# A nanobody against a stress responsive A/B barrel domain

The target is a bacterial stress responsive A/B barrel domain. Its site combines a helical surface with the neighbouring edge of a β-sheet.

Target sequence: MIKHVVAFRMDKKLSADEKTDAMNKMKSLLEALPPKIDELEAAEVGINFNPTDAAFDVVLTTTHLSKEALGTYAGHPEHLEVLAYIRSVISERIVVDYEVS

Starting nanobody: QVQLQESGGGLVQAGGSLRLSCAASGSIYGIVDAGWYRQAPGKEREFVAGIFDGTLLVYADSVKGRFTISRDNDTVYLQMNSLKPEDTAVYYCAAEALVENYRNWSRFYWGQGTQVTVSS

The predicted pose of the binder on its target:
């Protein structure tokens, strides 16, 4: 079992209202992916409530049955369509991939 | 510290072609993914074409078969053929670049935009 964890910072050029709208849209689009992608077992999006200097704004956690399934998800057309939107509203991302038994 | 600079925009007749270039500078570990977005007056910015996961080419339906994205090291190109008046917009290059040599950490950069005007 694989966990894919991605943290995002929102684009600094977004207004406060634009940031809120973008984060909610990211959450909606990402959490709608599991029924569309067989290789994606689960997707959970968290929106950070505690804005510190070290804080990121949004975290995605996805679950996959294998490293191969993670790779297939990464290139899946449904995922890429959502990613095209996400890239338009974020400034930074960090990724951690780990195994769970 | 990736810097992006677009070129190749201009005025062209409908049916014509333009080739946009986006030059990136910085670390050789820099560009992971790249893309083109456009914004017409009074409209929201929209996705045009992208290179995802280093190799996967994705196009908006409105440009499929007419536009080709490609990359040569730190330069990203958009070949635009069979241009239509509705392709008139400011075109922005966007790139995801690694922070130093950390494969798990990236930042997203935008160019300043280049105007494409397609006259009928």
């Amino acid at each position: 079992m694989i966990k894919h964890v991605v943290a995002f910072r929102m684009d600094k050029k977004l207004s406060a209202d634009e940031k809120t709208d973008a984060m909610n849209k990211m959450k909606s689009l990402l959490e709608a992916l599991p029924p569309k992608i067989d290789e994606l077992e689960a997707a959970e999006v968290g929106i950070n409530f505690n804005p510190t200097d070290a804080a990121f704004d949004v975290v995605l956690t996805t679950t996959h049955l294998s490293k191969e399934a993670l790779g297939t998800y990464a290139g899946h057309p449904e995922h890429l369509e959502v990613l095209a939107y996400i890239r338009s509203v974020i400034s930074e991302r960090i990724v951690v991939d780990y195994e769970v038994s | 510290q990736v810097q992006l600079q677009e070129s190749g925009g201009g005025l062209v007749q409908a049916g014509g072609s333009l080739r946009l270039s986006c030059a990136a500078s910085g670390s050789i570990y820099g560009i992971v993914d790249a893309g083109w977005y456009r914004q017409a007056p009074g409209k929201e910015r929209e996705f045009v074409a992208g290179i995802f996961d280093g190799t996967l080419l994705v196009y908006a339906d409105s440009v499929k078969g007419r536009f080709t994205i490609s990359r040569d090291n730190d330069t990203v190109y958009l070949q635009m053929n069979s241009l239509k008046p509705e392709d008139t917009a400011v075109y922005y290059c966007a790139a995801e670049a690694l922070v130093e040599n950390y494969r798990n950490w990236s930042r997203f950069y935008w160019g300043q935009g280049t105007q494409v005007t397609v006259s009928s």

Both chains are numbered sequentially, not by an antibody scheme. The target's helical surface runs from Ala74 to Ser88, and Ile90 leads into a strand spanning Ser91 to Val95. Each candidate mutates the incumbent, the best binder so far, and is compared with it. All structures and outcomes here come from computation, not experiment.

## Where helix meets strand

The first candidate combines D33L and F108Y. Binder Asp33 grazes target Arg87, while Phe108 packs against Arg87 and Ile90 through Arg93, and pairs its backbone with Ser91. Relative to the incumbent, the combination is predicted to be detrimental to binding. Leu33 packs on Arg87 and Tyr108 hydrogen-bonds to both arginines, but packing on Glu92 and Arg93 disappears, as does binder Arg45's hydrogen bond to target Ser88. The new bonds apparently do not repay these losses.

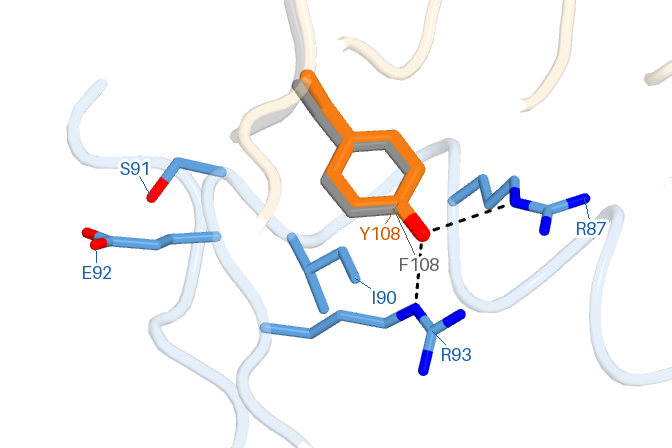
F108Y beside target Arg87 and Ile90 through Arg93, with the old side chain gray, the new one orange and target residues blue. Only one of the repeated predictions is pictured each time, with dashes for its possible hydrogen bonds; a bond that most other predictions lack is treated as absent in the text.

Next come E96L and F108I, replacing the binder's glutamate that forms a salt bridge with target Arg93 and the ring lying along the strand. Introduced together, they greatly compromise predicted affinity. No reliable pose emerges. Leucine cannot form the salt bridge, a plausible cause, though both positions change at once.

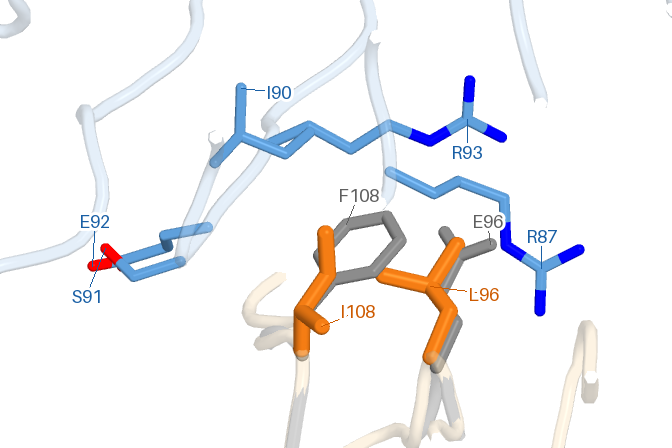
F108I and E96L overlaid on the incumbent's pose, near target Arg87 and Ile90 through Arg93.

## CDR2 and the helical surface

V58T alters a binder valine that packs against target Leu80. The mutation destabilizes the modelled complex. Thr58 only brushes Leu80, probably because a hydroxyl is a poorer partner for leucine than the methyl it replaces.

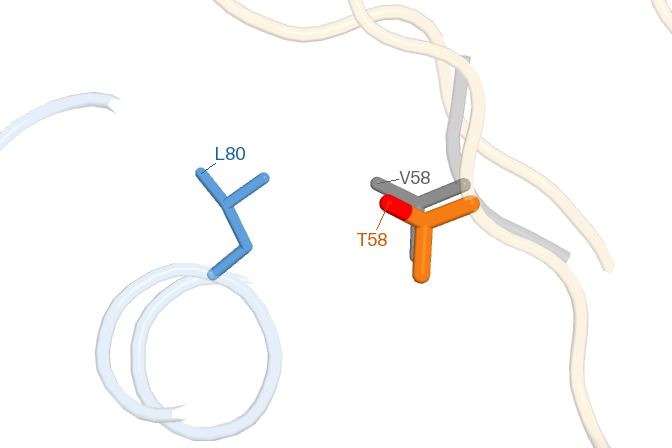
V58T beside target Leu80.

F52L replaces the binder ring resting on target Leu80, Leu83, Ala84 and Arg87. With the incumbent as the baseline, it sharply lowers predicted affinity. The binder has no dependable placement. Leucine is still hydrophobic, so this patch seems to need phenylalanine's size and flat shape as well.

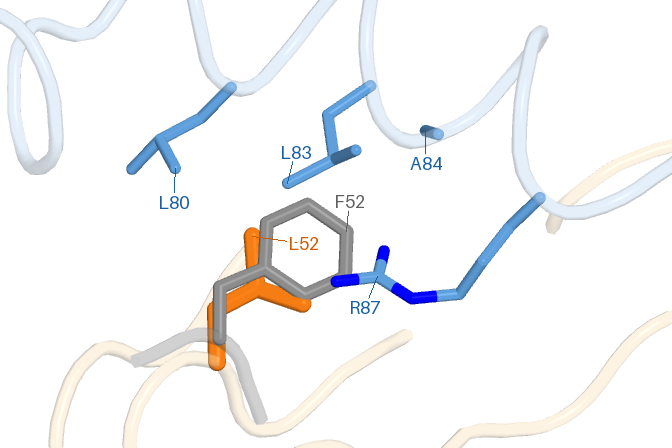
F52L among target Leu80, Leu83, Ala84 and Arg87.

## The strand edge and nearby helix

E96S and S106K change the binder's partner for the charge of target Arg93 and a serine whose backbone pairs with that same residue. Given these mutations, predicted binding drops steeply. The pose becomes uncertain. Removing an acid and adding a base near an arginine could both contribute.

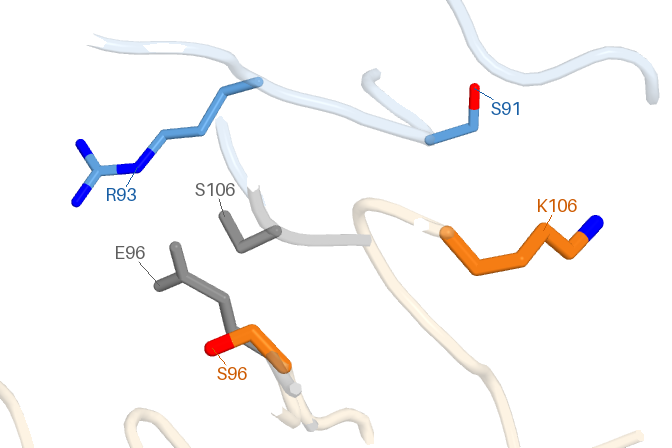
S106K and E96S overlaid on the incumbent's pose, near target Ser91 and Arg93.

F108Q puts an amide in place of the binder ring that spans target Arg87 and the strand. Carrying it, the binder is expected to attach about as firmly, and the incumbent stays. Gln108 keeps the Ser91 backbone bond and packs on Arg87, Ile90 and Ser91. It gives up Glu92 and Arg93, and some packing by binder Phe52 and Trp105 also lapses. An aromatic ring thus appears dispensable at 108.

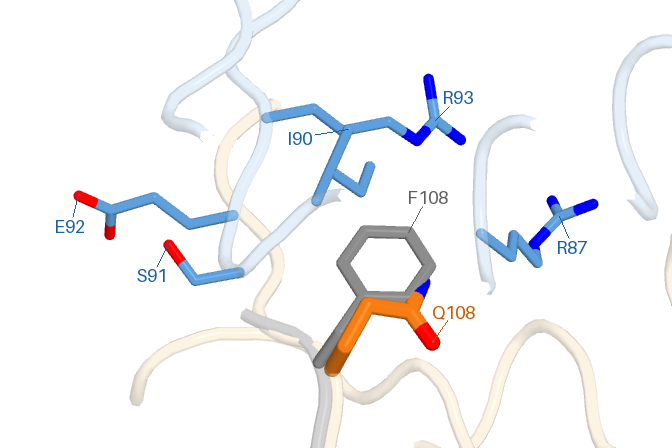
F108Q beside target Arg87 and Ile90 through Arg93.

G35M and F52D replace a binder glycine that skims target Arg87 and the ring covering the helix. The pair is likely to be severely detrimental to binding. No trustworthy pose is found. Aspartate would bring charge onto a largely nonpolar patch, and methionine may not fit where glycine sat.

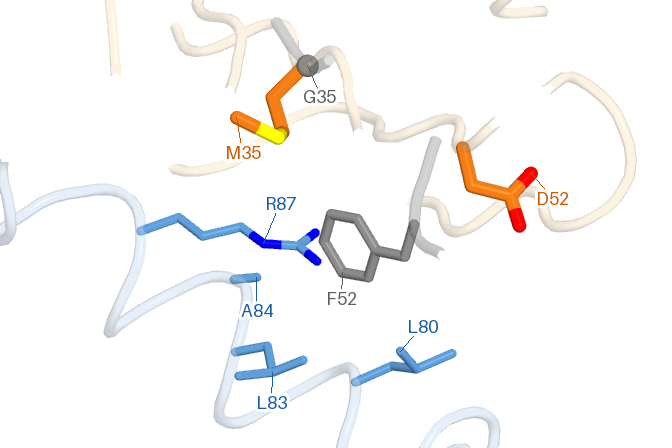
F52D and G35M near target Leu80, Leu83, Ala84 and Arg87.

The next candidate pairs W105R with F108I. Binder Trp105 hydrogen-bonds to target Glu92 and packs on it and Ile94, while Phe108 lies between helix and strand. Together the mutations improve predicted affinity, and this candidate becomes the incumbent. Arg105 forms a salt bridge with Glu92 while still packing on Ile94. Ile108 retains the contacts that glutamine did, and binder Tyr37 gains a hydrogen bond to Arg87. The charge pair is a plausible source of the gain, although neither mutation is tested alone.

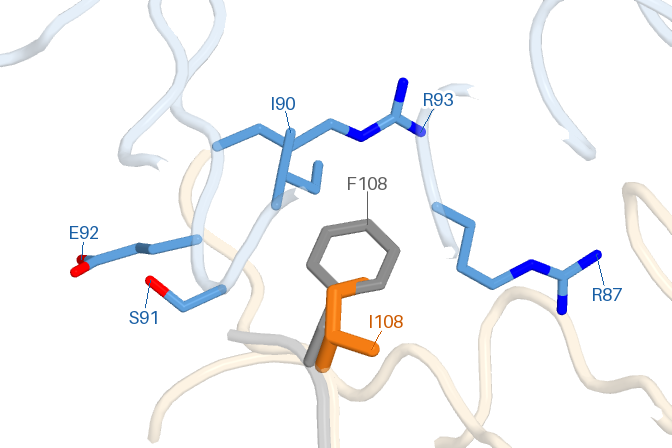
F108I beside target Arg87 and Ile90 through Arg93.

L56R and E96K make two binder positions positive: Leu56, which packs on target Gly75 and Leu80, and Glu96, which pairs with Arg93. They strongly destabilize the modelled complex. The binder's position is left unresolved. Lysine would probably repel Arg93, and arginine may suit the nonpolar helix contact poorly.

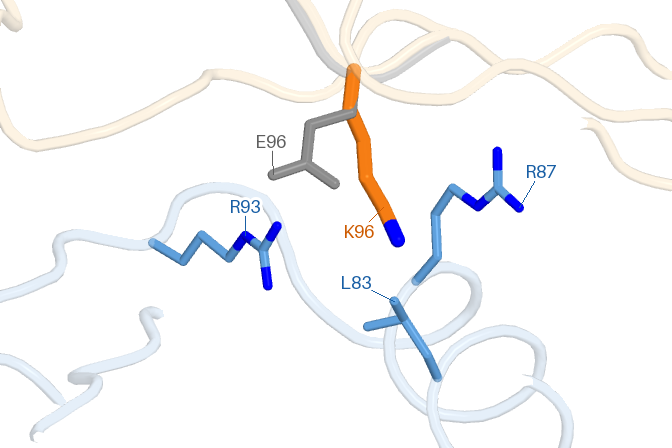
E96K overlaid on the incumbent's pose, near target Leu83, Arg87 and Arg93.

S106G and R107N alter neighbours in CDR3, where Ser106 pairs its backbone with target Arg93 and Arg107 packs on Glu92. Against the incumbent, they greatly lower computed affinity. Gly106 keeps the backbone bond, but Asn107 hardly reaches Ser91 or Glu92, and binder Tyr37 trades its Arg87 hydrogen bond for packing. A looser backbone and the loss of a long, positive side chain may both matter.

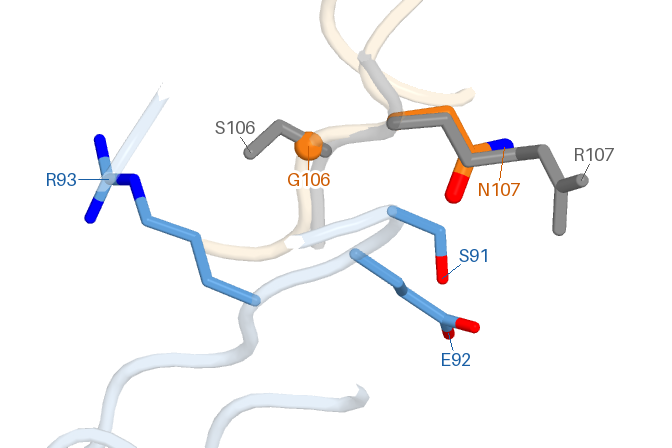
S106G and R107N along target Ser91, Glu92 and Arg93.

F52W enlarges the binder ring on the target helix, and E96D shortens the acid paired with Arg93. With both, predicted binding falls sharply. Trp52 loses Leu83, and Asp96 keeps the salt bridge without packing on Arg93. Even a new salt bridge from binder Asp33 to Arg87 fails to compensate. These modest contact changes do not fully explain so large a fall.

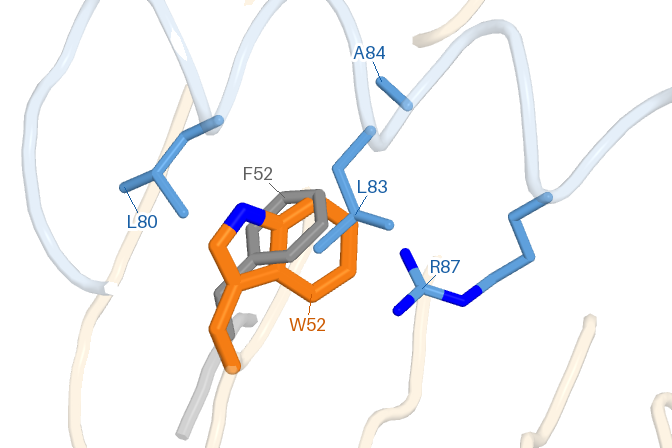
F52W among target Leu80, Leu83, Ala84 and Arg87.

N104P and S106V change binder residues that hydrogen-bond to the backbones of target Val95 and Arg93, respectively. Carrying them, the binder is expected to attach far less firmly. No credible pose results. Proline lacks a backbone NH and restricts the chain, so it may disrupt strand pairing, while valine's share is unknown.

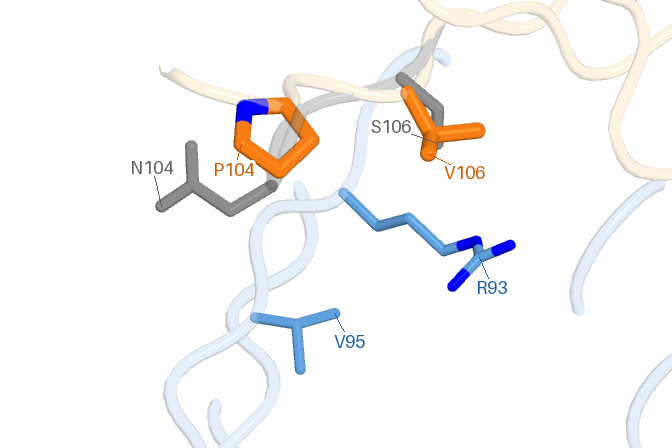
S106V and N104P near target Arg93 and Val95.

## Around CDR1 and CDR2

Y29F and D53L affect binder residues with no persistent target contact in the incumbent. The pair is likely to benefit binding, and both mutations are carried forward. Phe29 still makes no steady contact, but Leu53 packs on target Ala74. Binder Asp33 and Glu96 gain salt bridges to Arg87, while Tyr37 loses its hydrogen bond there. The benefit may reflect both added nonpolar contact and a rearrangement around Arg87.

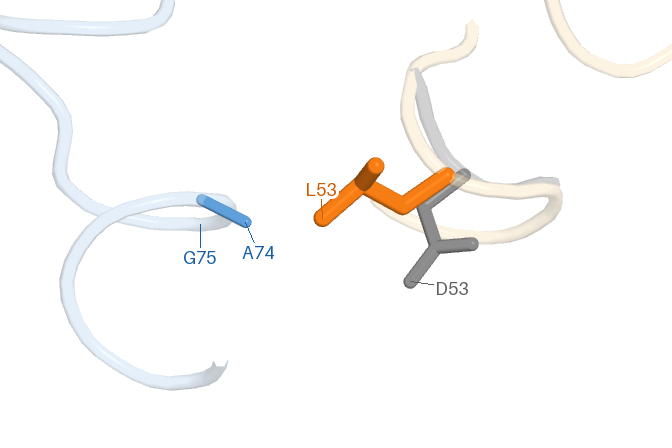
D53L beside target Ala74 and Gly75.

F52D now accompanies R105K. Binder Phe52 packs on target Leu80, Ala84 and Arg87, while Arg105 contacts Glu92 and Ile94, close to the like-charged Arg9. The combination badly compromises predicted affinity. Lys105 preserves the salt bridge and packing. Asp52 forms a salt bridge with Arg87, but packs only on Leu80. Lost helix coverage is the likelier cause, consistent with F52L.

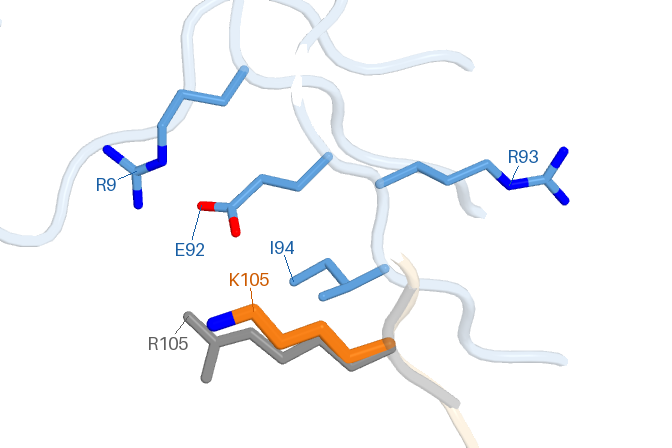
R105K near target Arg9, Glu92, Arg93 and Ile94.

A34I enlarges a CDR1 residue that currently has no steady target contact. It stabilizes the modelled complex and joins the incumbent. Ile34 makes no lasting contact either, and binder Leu53 loses its packing on target Ala74. The contacts do not explain the gain; an effect within the nanobody is possible.

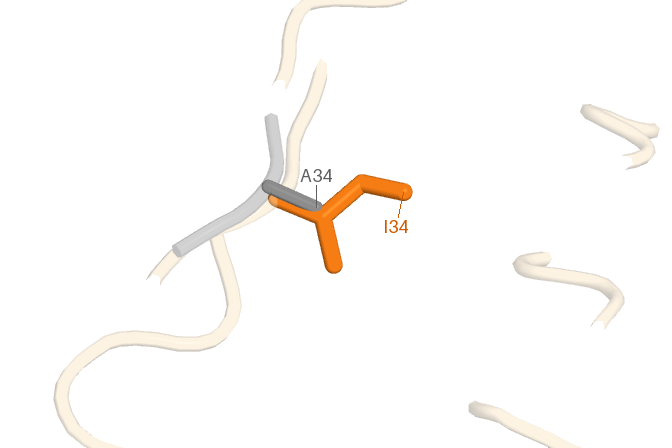
A34I, with no target residue close enough to be drawn.

## Across helix and sheet

F52M and N104H replace the binder ring on target Leu80 and Ala84 and the asparagine whose backbone pairs with Val95. Compared with the incumbent, they lower predicted affinity. Met52 and His104 preserve those contacts, leaving the decline unexplained, though flexible methionine may fit the helix less snugly.

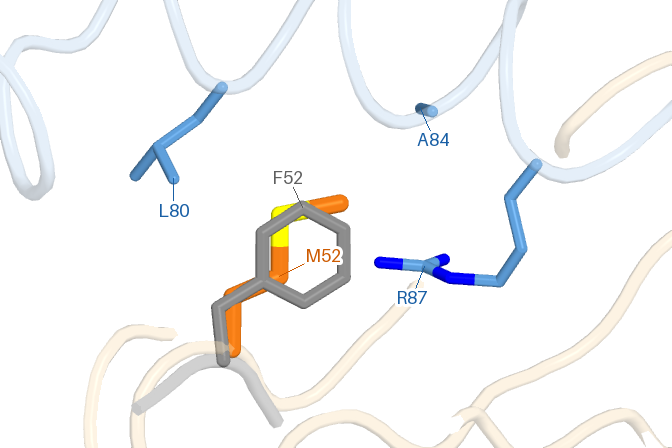
F52M near target Leu80, Ala84 and Arg87.

E96I and R107E change the binder acid bridging target Arg87 and Arg93 and the arginine lying against Glu92. Predicted binding drops markedly. Ile96 packs on Arg87 but forms no salt bridge, and Glu107 brings negative charge close to Glu92. Binder Ile108 also loses Arg87, while Leu53 regains Ala74. Spoiled charge complementarity is the probable explanation.

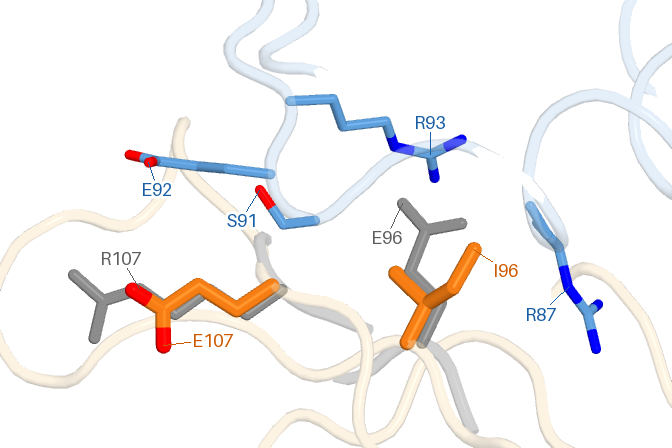
E96I and R107E near target Arg87, Ser91, Glu92 and Arg93.

N104R and S106A alter the binder residues paired with the backbones of target Val95 and Arg93. This binder is expected to attach much less firmly. Ala106 keeps its backbone bond, but Arg104 loses Val95 and merely grazes Ile94, suggesting that the strand pairing frays at this end.

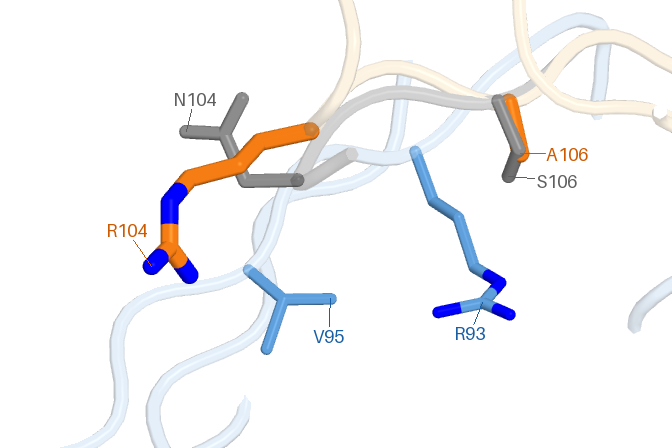
S106A and N104R near target Arg93 and Val95.

L56I and Y102E change a binder leucine that now only brushes target Gly75 and Leu80 and a tyrosine without steady contact. The pair is likely to benefit binding and gives a new incumbent. Ile56 packs on Leu80, while Glu102 makes no lasting contact. Isoleucine's branching may fit the helix better, but an indirect contribution from Glu102 cannot be excluded.

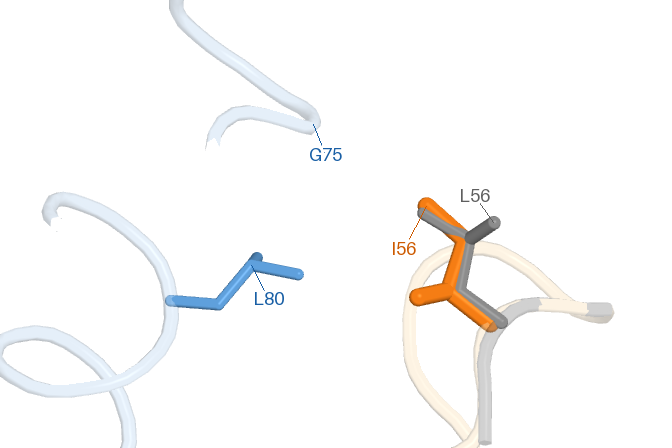
L56I beside target Gly75 and Leu80.

## What the target wants

The best design carries Y29F, A34I, D53L, L56I, Y102E, W105R and F108I. It is predicted to bind far better than the starting nanobody, with a confidently modelled interface.

Final nanobody: QVQLQESGGGLVQAGGSLRLSCAASGSIFGIVDIGWYRQAPGKEREFVAGIFLGTILVYADSVKGRFTISRDNDTVYLQMNSLKPEDTAVYYCAAEALVENERNRSRIYWGQGTQVTVSS

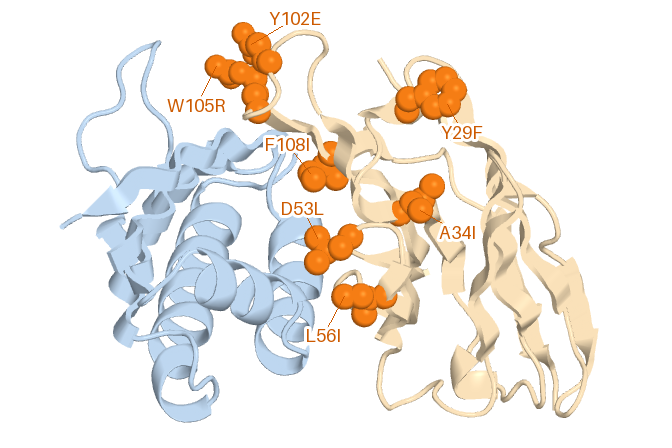
The final complex, with the target pale blue, the binder pale orange and side chains that differ from the start as orange spheres.

On the helix, the predictions favor nonpolar cover for target Leu80 and Ala84: phenylalanine at binder position 52, supported by isoleucine at 56 and valine at 58. Framework Tyr37, Phe47 and Trp110, never varied, complete the contact around target Ala84 and Ser88.

Along the strand, they favor backbone pairing from binder Asn104, Ser106 and Ile108 to target Val95, Arg93 and Ser91. Position 108 tolerates a nonaromatic side chain. Charges should be complementary, with binder Glu96 between target Arg87 and Arg93, Asp33 beside Arg87, and Arg105 and Arg107 at Glu92.

The predictions argue against replacing binder Phe52, making position 58 polar, or putting an acid at 107. Every candidate that changes Glu96, Asn104 or Ser106 also fares worse, although each carries a second mutation, so the case for keeping these residues rests on a pattern rather than on isolated tests.